Researcher: The target is a 4Fe-4S ferredoxin-type domain-containing protein: MEHIVKPWHGIPREEIDWHPEVDEELCIGCGLCVTGCGRMVYRFDYEKKNPVVFAPLNCMVACVTCFNTCPQHAISFPSVSTIHKWIKKHKLIQKTREELDSNREKFELPK

The starting nanobody, numbered sequentially like the target, is: EVQLVESGGGLVQAGGSLRLSCVASGITSDGYALAWYRQPPGNERDWVATIQGYYIKYADSVKGRFTVSRDNAKNTLYLQMNSLEPEDTATYYCWDYYNNIWGQGTLVTVSS

Folding the sequences together gives this model.
């Protein structure tokens, strides 16, 4: 069975604090974020009529689709700068250059 | 194969405490979301709490009284239930979100 959660550029997903938060005071309970998330991050509490961030680690790093589509602007994420700090901290640019060089056949344009 | 086995249920007086266990064999990563649910007699299952990695979310009805923890070495999920009330009487289940696998359940009865 494949894990649905995978490391991001070799960093364990649980070390990356990237997931939505919902402001229950602003949320109208429309469910758009729940039905629209293909990563199954959300479930819906039918009694309270609000979304629940049920599986936050399923959120794709840097994804903000639900933030952009929420009609009440009730969804927030950490700053994008936190991702750039991770890129610098883990020297991901150097690692990615090495990966490209070592795996040319995998990544080059098809002929 | 994923298997979930709950234990630790029993009869307890109001105000008491119980700790439930869910042994989750076949789950190899804490990136999987696991959850506790409960089904009161004659009612539908209600969500209690979810854990994924370091993240834990509780239903409002149990927040502050129940605590979830995980022992990865034993592949075991725990539910510590404090300040129990008769309304907490239910069969408690653990659930694997991605495989849609439920345990057999463990009965908790809280007497007044």
């Amino acid at each position: 069975m494949e894990h649905i959660v995978k490391p991001w550029h070799g960093i364990p997903r649980e070390e990356i604090d990237w997931h939505p938060e919902v402001d229950e005071e602003l949320c109208i309970g429309c469910g758009l974020c729940v039905t629209g998330c293909g990563r199954m991050v959300y479930r819906f509490d039918y009694e309270k009529k609000n979304p629940v961030v049920f599986a936050p680690l399923n959120c794709m790093v840097a994804c903000v689709t639900c933030f952009n589509t929420c009609p009440q602007h009730a969804i927030s994420f950490p700053s994008v700068s936190t991702i750039h700090k991770w890129i610098k901290k883990h020297k991901l640019i150097q690692k990615t250059r090495e990966e490209l060089d070592s795996n040319r056949e995998k990544f080059e344009l098809p002929k | 194969e994923v298997q979930l086995v709950e234990s630790g249920g029993g009869l307890v007086q109001a105000g008491g405490s119980l700790r439930l266990s869910c042994v989750a064999s076949g789950i190899t990563s804490d990136g999987y979301a696991l959850a506790w649910y409960r089904q009161p007699p004659g009612n539908e299952r209600d969500w209690v709490a979810t854990i994924q990695g370091y993240y834990i979310k509780y239903a409002d009805s149990v927040k502050g009284r129940f605590t979830v923890s995980r022992d990865n070495a034993k592949n075991t999920l725990y539910l510590q239930m404090n300040s129990l009330e008769p309304e907490d009487t239910a069969t408690y289940y653990c659930w694997d979100y991605y495989n849609n696998i439920w345990g057999q359940g463990t009965l908790v009865t809280v007497s007044s």

Modeller: All structures and outcomes here are computed rather than measured, with binding judged by a model's score for the interface.

Researcher: What does Gly31Tyr/Tyr97Arg/Tyr98Trp do to the binder?

Modeller: Predicted affinity decreases relative to the starting design, which remains the reference, the best design so far. The edits enlarge a CDR1 residue and replace two CDR3 tyrosines, but neither design docks reliably, so contacts cannot explain the loss.

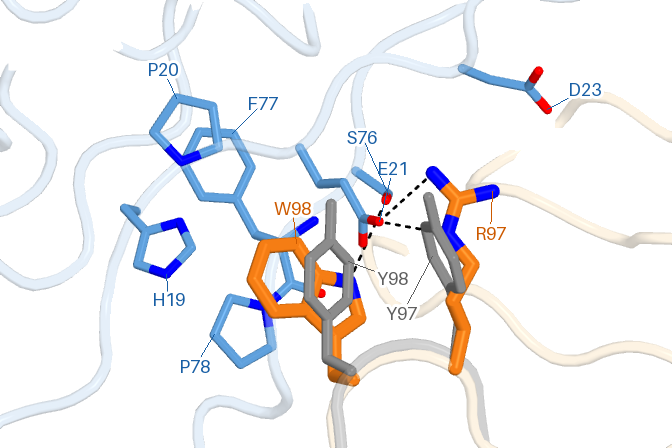
Tyr98Trp and Tyr97Arg near target His19, Glu21 and Phe77, with the reference overlaid on the candidate's pose; old side chains are gray, new ones orange and target residues blue. Dashes in these pictures mark polar contacts in a single prediction; only those that persist from model to model count as bonds in the text.

Researcher: And Tyr32Ser/Thr50Asn/Gln52Tyr?

Modeller: This candidate is inferior by the score. It removes an aromatic ring from CDR1 and adds one to CDR2, and the binder's position on the target stays uncertain.

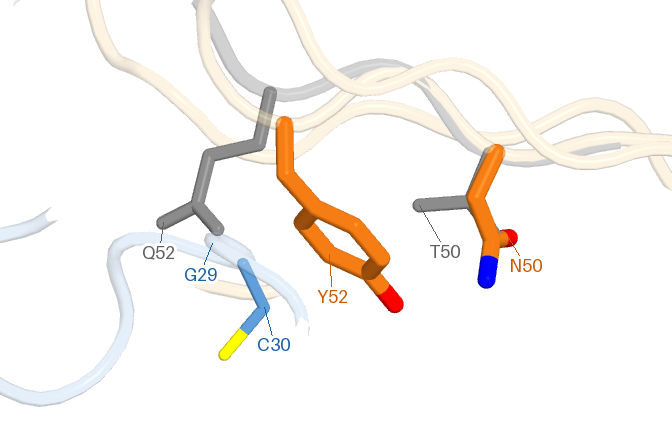
Gln52Tyr and Thr50Asn near target Gly29 and Cys30, with the reference overlaid on the candidate's pose.

Researcher: How does Tyr32Phe/Tyr55Arg/Tyr97Phe fare?

Modeller: Predicted affinity decreases. CDR1 and CDR3 each lose a hydroxyl and CDR2 gains a positive charge, but without a dependable binding mode no single edit can be blamed.

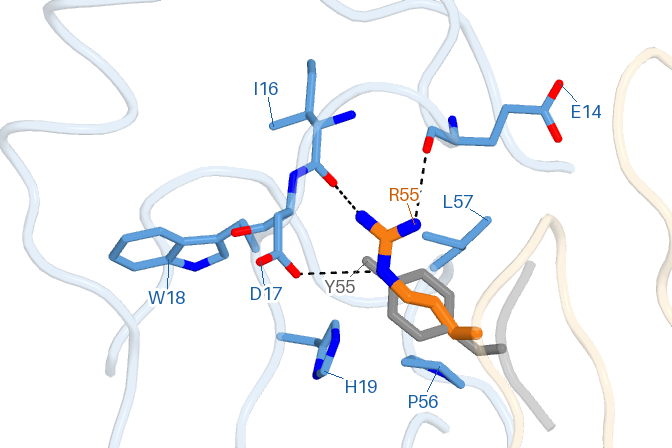
Tyr55Arg with target Glu14, Asp17, Pro56 and Leu57.

Researcher: What about Thr28Pro/Gly31His/Tyr55Arg?

Modeller: By the score, it is inferior. Alongside the CDR2 arginine, adding proline and removing glycine should restrict the CDR1 backbone, though the complex is too uncertain to show whether that matters.

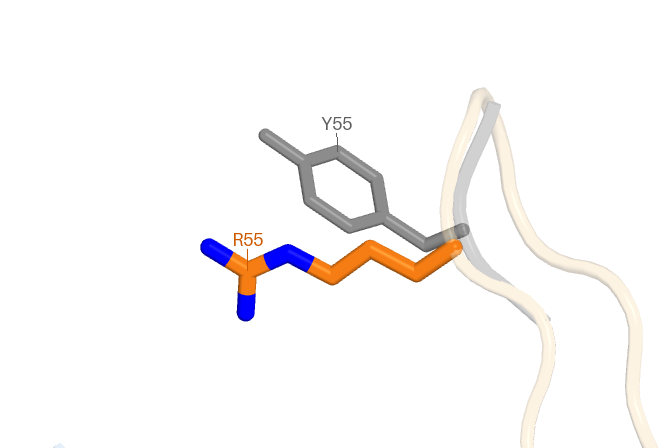
Tyr55Arg, with the reference overlaid on the candidate's pose and no target residue close enough to draw.

Researcher: And Tyr55Arg alone?

Modeller: Predicted affinity decreases, and the binder still has no settled placement. Exchanging this CDR2 ring for a flexible, charged side chain does not by itself help the starting design.

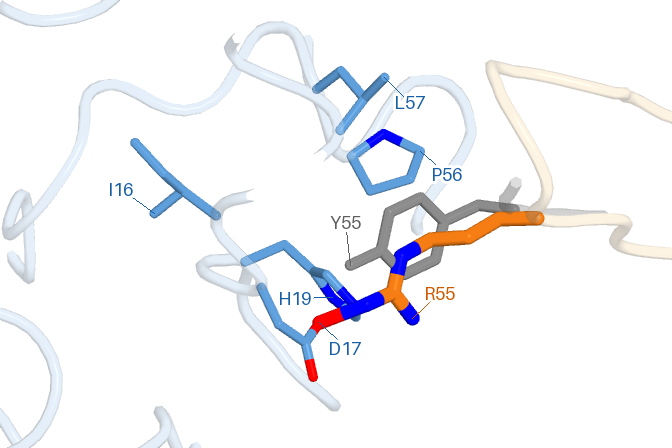
Tyr55Arg beside target Ile16, Asp17, Pro56 and Leu57.

Researcher: What happens with Thr50Leu?

Modeller: The candidate is inferior by the score. A small polar residue in CDR2 becomes larger and hydrophobic, with no trustworthy contacts to interpret before or after.

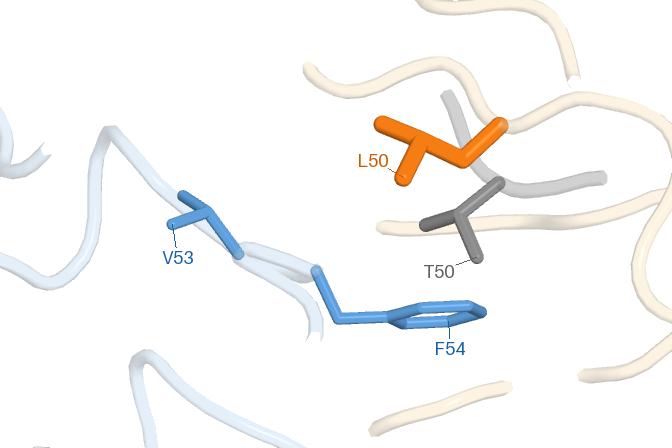
Thr50Leu with target Val53 and Phe54.

Researcher: How about Ala33Tyr/Tyr54His/Tyr97Phe?

Modeller: Predicted affinity decreases, so the starting design is still the reference. These edits alter aromatic side chains across all three loops, yet the docking remains unresolved and offers no explanation.

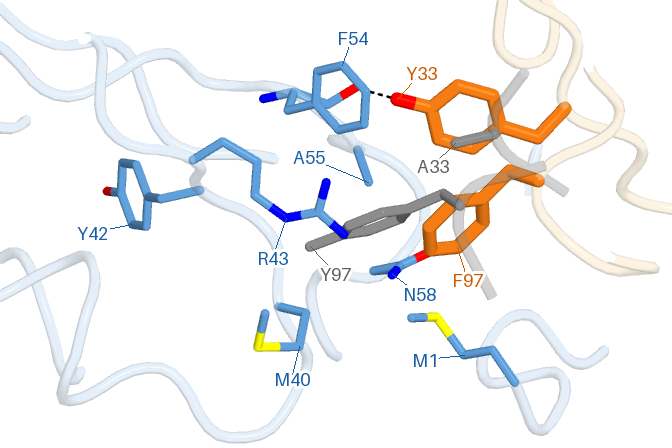
Tyr97Phe and Ala33Tyr with target Met40, Arg43 and Phe54.

Researcher: What does Thr50Val/Tyr54Gly/Tyr55Arg do?

Modeller: Predicted affinity increases greatly, and this candidate becomes the reference. With these CDR2 edits, the binder adopts a defined pose. Its Val50 rests against target Phe54, while its Arg55 forms a salt bridge with target Asp17 and lies against Pro56 and Leu57. Binder Gly54 has no consistent partner.

Valine has threonine's shape with a methyl in place of the hydroxyl, which plausibly suits a phenyl ring. Arginine offers both a charge for the aspartate and a hydrocarbon stem for its nonpolar neighbours. Still, Tyr55Arg alone is unfavorable, as is the larger hydrophobic leucine at position 50. Glycine may give the loop room to fit, but the credit belongs to the combination.

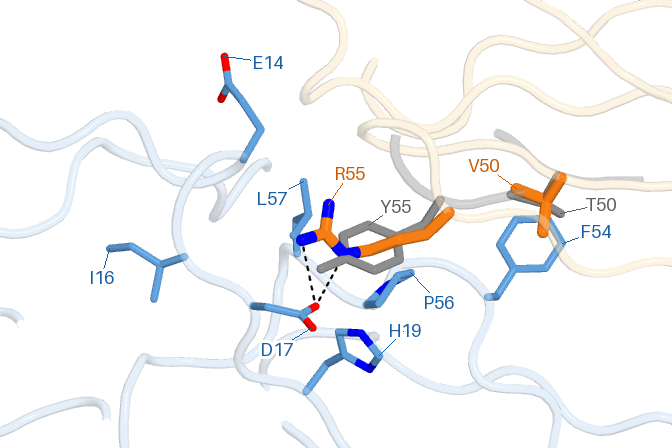
Tyr55Arg and Thr50Val with target Asp17, Phe54, Pro56 and Leu57.

Researcher: From there, what about Gln52Ile/Gly53Leu/Arg55Tyr?

Modeller: It is far inferior by the score, and the defined pose is lost. In the reference, binder Gln52 sits against target Ala55, Pro56 and Leu57, hydrogen bonding to Asn58 and the Leu57 backbone. Isoleucine's side chain cannot make those bonds, and tyrosine cannot replace the Arg55 salt bridge. Leucine also adds bulk where binder Gly53 only grazes target Glu14 and Leu57. Any of these CDR2 changes could contribute.

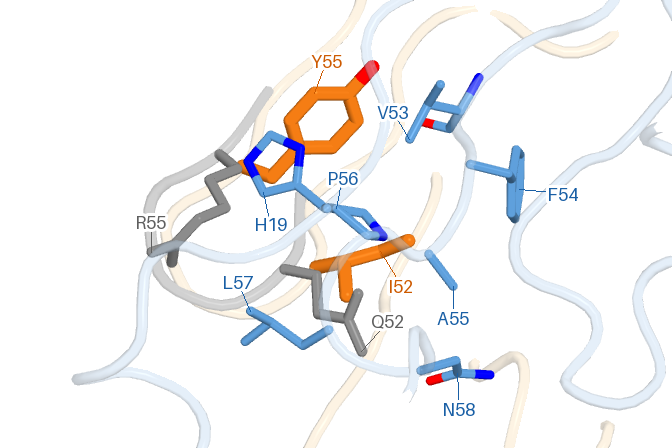
Arg55Tyr and Gln52Ile, overlaid on the reference pose, with target Pro56, Leu57 and Asn58.

Researcher: And Ile56Thr?

Modeller: This candidate is superior by the score and becomes the reference. Neither side chain at this CDR2 position contacts the target consistently, but neighbouring binder Lys57 now rests against target Val52. The benefit may therefore be indirect, with the smaller, more polar threonine letting this stretch settle differently.

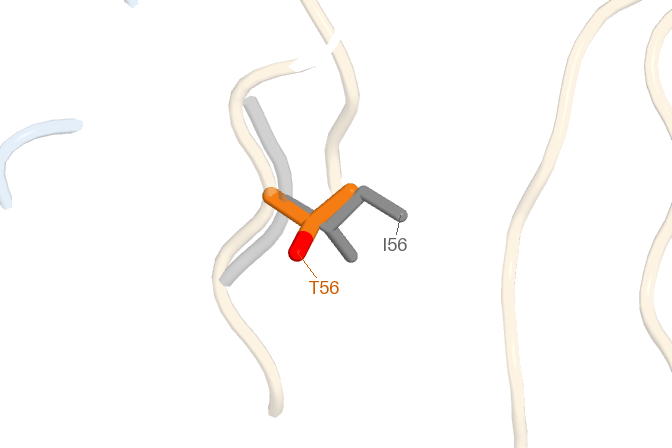
Ile56Thr, with no target residue near enough to be shown.

Researcher: How does Gln52Tyr fare?

Modeller: Predicted affinity decreases sharply, and the binder can no longer be placed reliably. This edit isolates the CDR2 glutamine that hydrogen bonds to target Asn58 and the Leu57 backbone. Its slim amide can both donate and accept hydrogen bonds, and a bulky ring with a distant hydroxyl probably cannot reproduce that geometry.

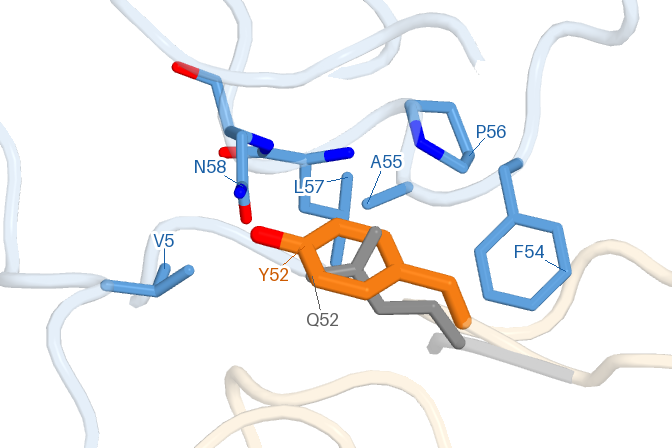
Gln52Tyr, overlaid on the reference pose, with target Ala55, Pro56, Leu57 and Asn58.

Researcher: What comes of Gly26Asp/Tyr32Ala/Tyr97Trp?

Modeller: By the score it is far inferior. In CDR3, binder Tyr97 hydrogen bonds to target Arg43 and the Met40 backbone while lying against Arg43, Phe54 and Ala55. Trp97 still contacts target Met40, Arg43, Phe54 and Asn58, but makes neither bond. In CDR1, Ala32 loses the tyrosine's faint contact with target Met1, and position 26 has no regular partner either way. The lost hydrogen bonds are a plausible cause, although the CDR1 edits may share the blame.

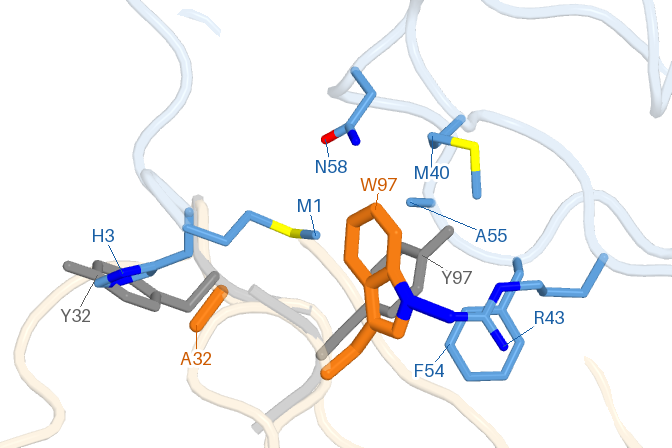
Tyr97Trp and Tyr32Ala with target Met1, Met40, Arg43 and Phe54.

Researcher: And Gly31Asn/Tyr32Arg/Ala35Trp?

Modeller: Predicted affinity decreases steeply, leaving no dependable pose. The original CDR1 residues only brush the target: Gly31 at target Val5 and Glu14, Tyr32 at Met1, and Ala35 at Phe54. Light contact need not mean spare room. Tryptophan might crowd target Phe54, for example, but the three effects cannot be separated.

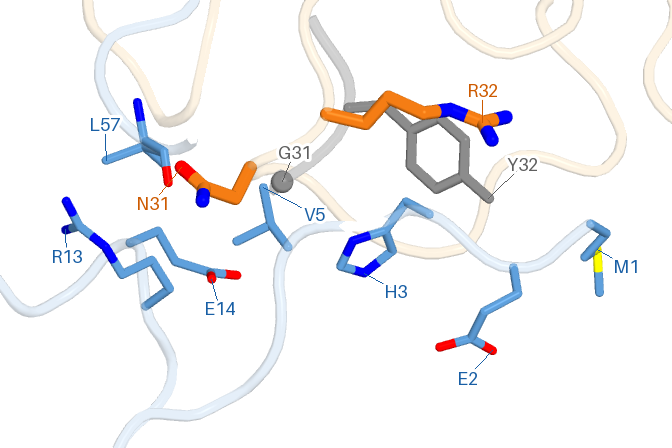
Tyr32Arg and Gly31Asn, overlaid on the reference pose, with target Met1, Val5 and Glu14.

Researcher: What does Trp95Tyr do?

Modeller: The candidate is far inferior by the score, and its placement becomes uncertain. Binder Trp95, in CDR3, lies against target Phe54. Tyrosine is also aromatic, so the loss suggests that this contact depends on the breadth or shape of tryptophan's double ring.

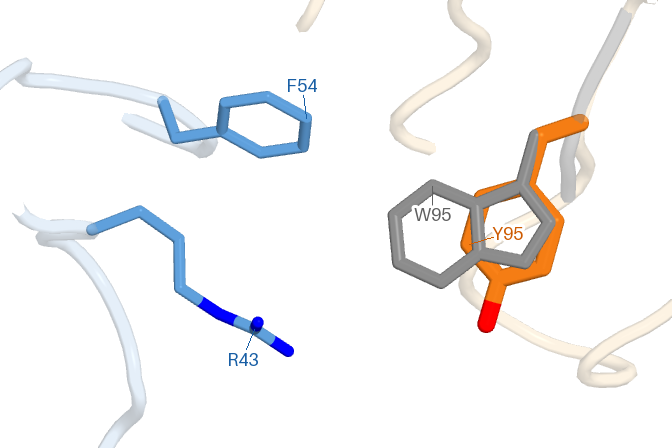
Trp95Tyr, overlaid on the reference pose, with target Arg43 and Phe54.

Researcher: What about Tyr97Phe alone?

Modeller: Predicted affinity decreases greatly, with no reliable docking. The edit keeps the CDR3 ring and removes only the hydroxyl, the side chain's means of hydrogen bonding to target Arg43 and the Met40 backbone. This suggests that aromatic packing is insufficient here, which also fits the candidate carrying Trp97.

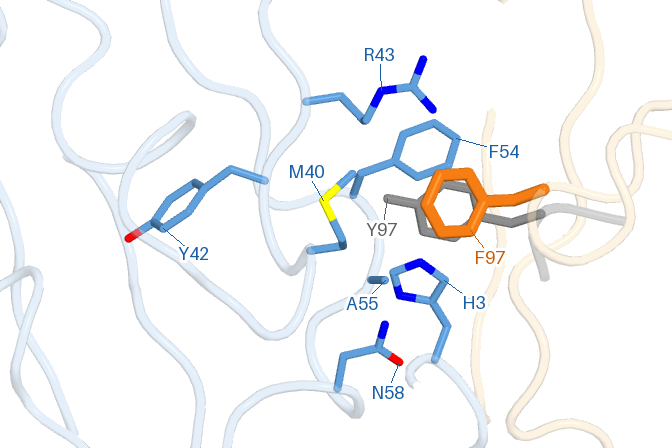
Tyr97Phe with target Met40, Arg43, Phe54 and Ala55.

Researcher: And Tyr32Phe alone?

Modeller: It is far inferior by the score and loses the defined pose. Binder Tyr32, in CDR1, makes only glancing contact with target Met1, so the contacts do not explain why removing its hydroxyl costs so much.

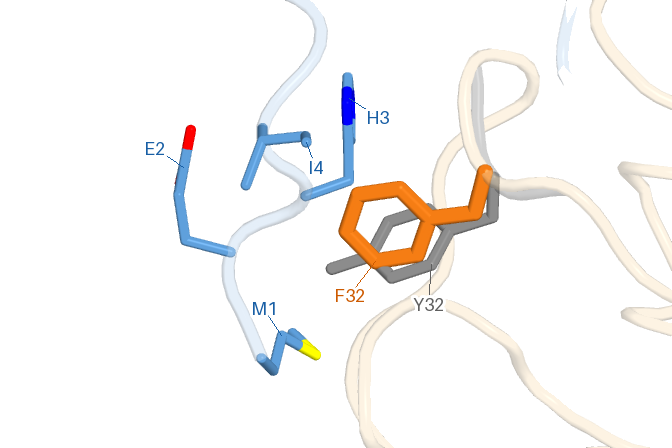
Tyr32Phe, overlaid on the reference pose, with target Met1, Glu2, His3 and Ile4.

Researcher: How does Gly26Asn compare?

Modeller: Predicted affinity is essentially unchanged, and the reference keeps glycine. Neither residue at this CDR1 position holds a contact with the target, which fits a neutral result.

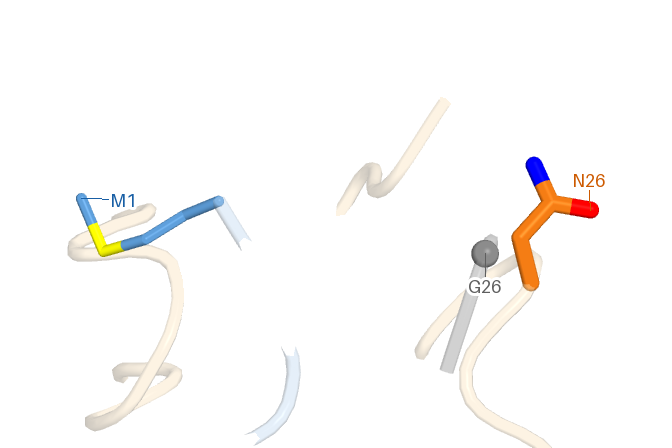
Gly26Asn with target Met1.

Researcher: What happens with Asp30Tyr/Tyr32Gln/Tyr98Asp?

Modeller: Predicted affinity increases, and this candidate becomes the reference. In CDR3, binder Tyr98 lies against target Ile4 and Asn58 and hydrogen bonds to the latter. Asp98 instead hydrogen bonds to target His3, and its backbone bonds to that of Met1. Binder Tyr97 also gains contact with target Met1. In CDR1, Tyr30 only skims target Glu14, where Asp30 sits more closely, and Gln32 brushes target His3 in place of Met1.

A short carboxylate may suit the histidine and let CDR3 approach the target's N-terminus, while removing Asp30 may ease repulsion from Glu14. Both are inferences, since none of these edits appears alone.

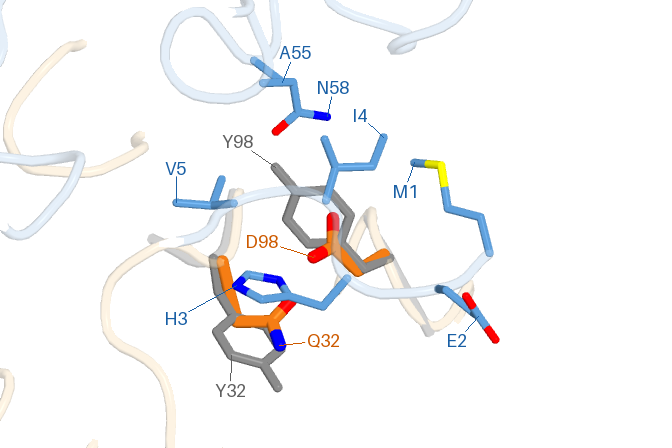
Tyr98Asp and Tyr32Gln with target Met1, His3, Ile4 and Asn58.

Researcher: Which design is best overall?

Modeller: The one carrying Asp30Tyr/Tyr32Gln/Thr50Val/Tyr54Gly/Tyr55Arg/Ile56Thr/Tyr98Asp. It is far superior to the start by the score, and its interface is predicted with moderate confidence. Its sequence is: EVQLVESGGGLVQAGGSLRLSCVASGITSYGQALAWYRQPPGNERDWVAVIQGGRTKYADSVKGRFTVSRDNAKNTLYLQMNSLEPEDTATYYCWDYDNNIWGQGTLVTVSS

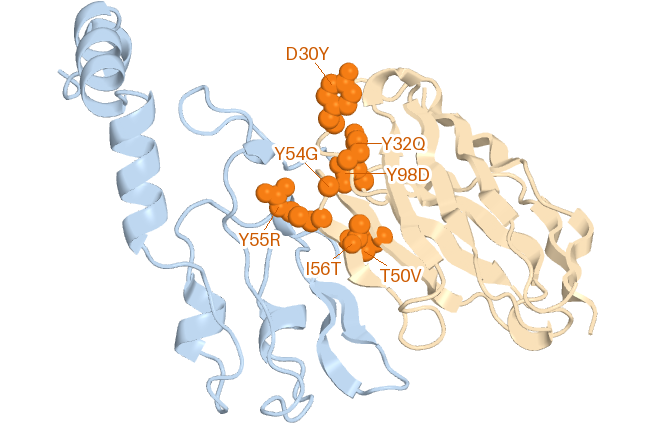
The whole final complex, with the target pale blue, the binder pale orange and side chains that differ from the start as orange spheres.

Researcher: What does this target want from a binder?

Modeller: The predictions favor nonpolar cover for target Phe54, supplied by binder Val50, Trp95, the Tyr97 ring and framework Trp47. Beside that patch, they favor precisely placed polar groups: the binder's Gln52 amide for target Asn58 and the Leu57 backbone, and its Tyr97 hydroxyl for target Arg43 and the Met40 backbone. Among these, single edits give the clearest support to Gln52, Trp95 and Tyr97.

Around this core, the modelled interface pairs opposite charges: binder Arg55 with target Asp17, binder Lys57 with target Glu21, and framework Asp60 with target Lys48, although binder Lys63 places a like charge near that lysine. Small polar binder residues, Ser29 and Asp98, hydrogen bond to target His3.

The predictions favor keeping binder Val50, Gly54 and Arg55 together, with threonine at 56. They disfavor tyrosine at 52 or 95, and phenylalanine at 97 or 32. Even an exchange between aromatic residues can carry a large predicted cost when it removes a hydroxyl or shrinks a ring system.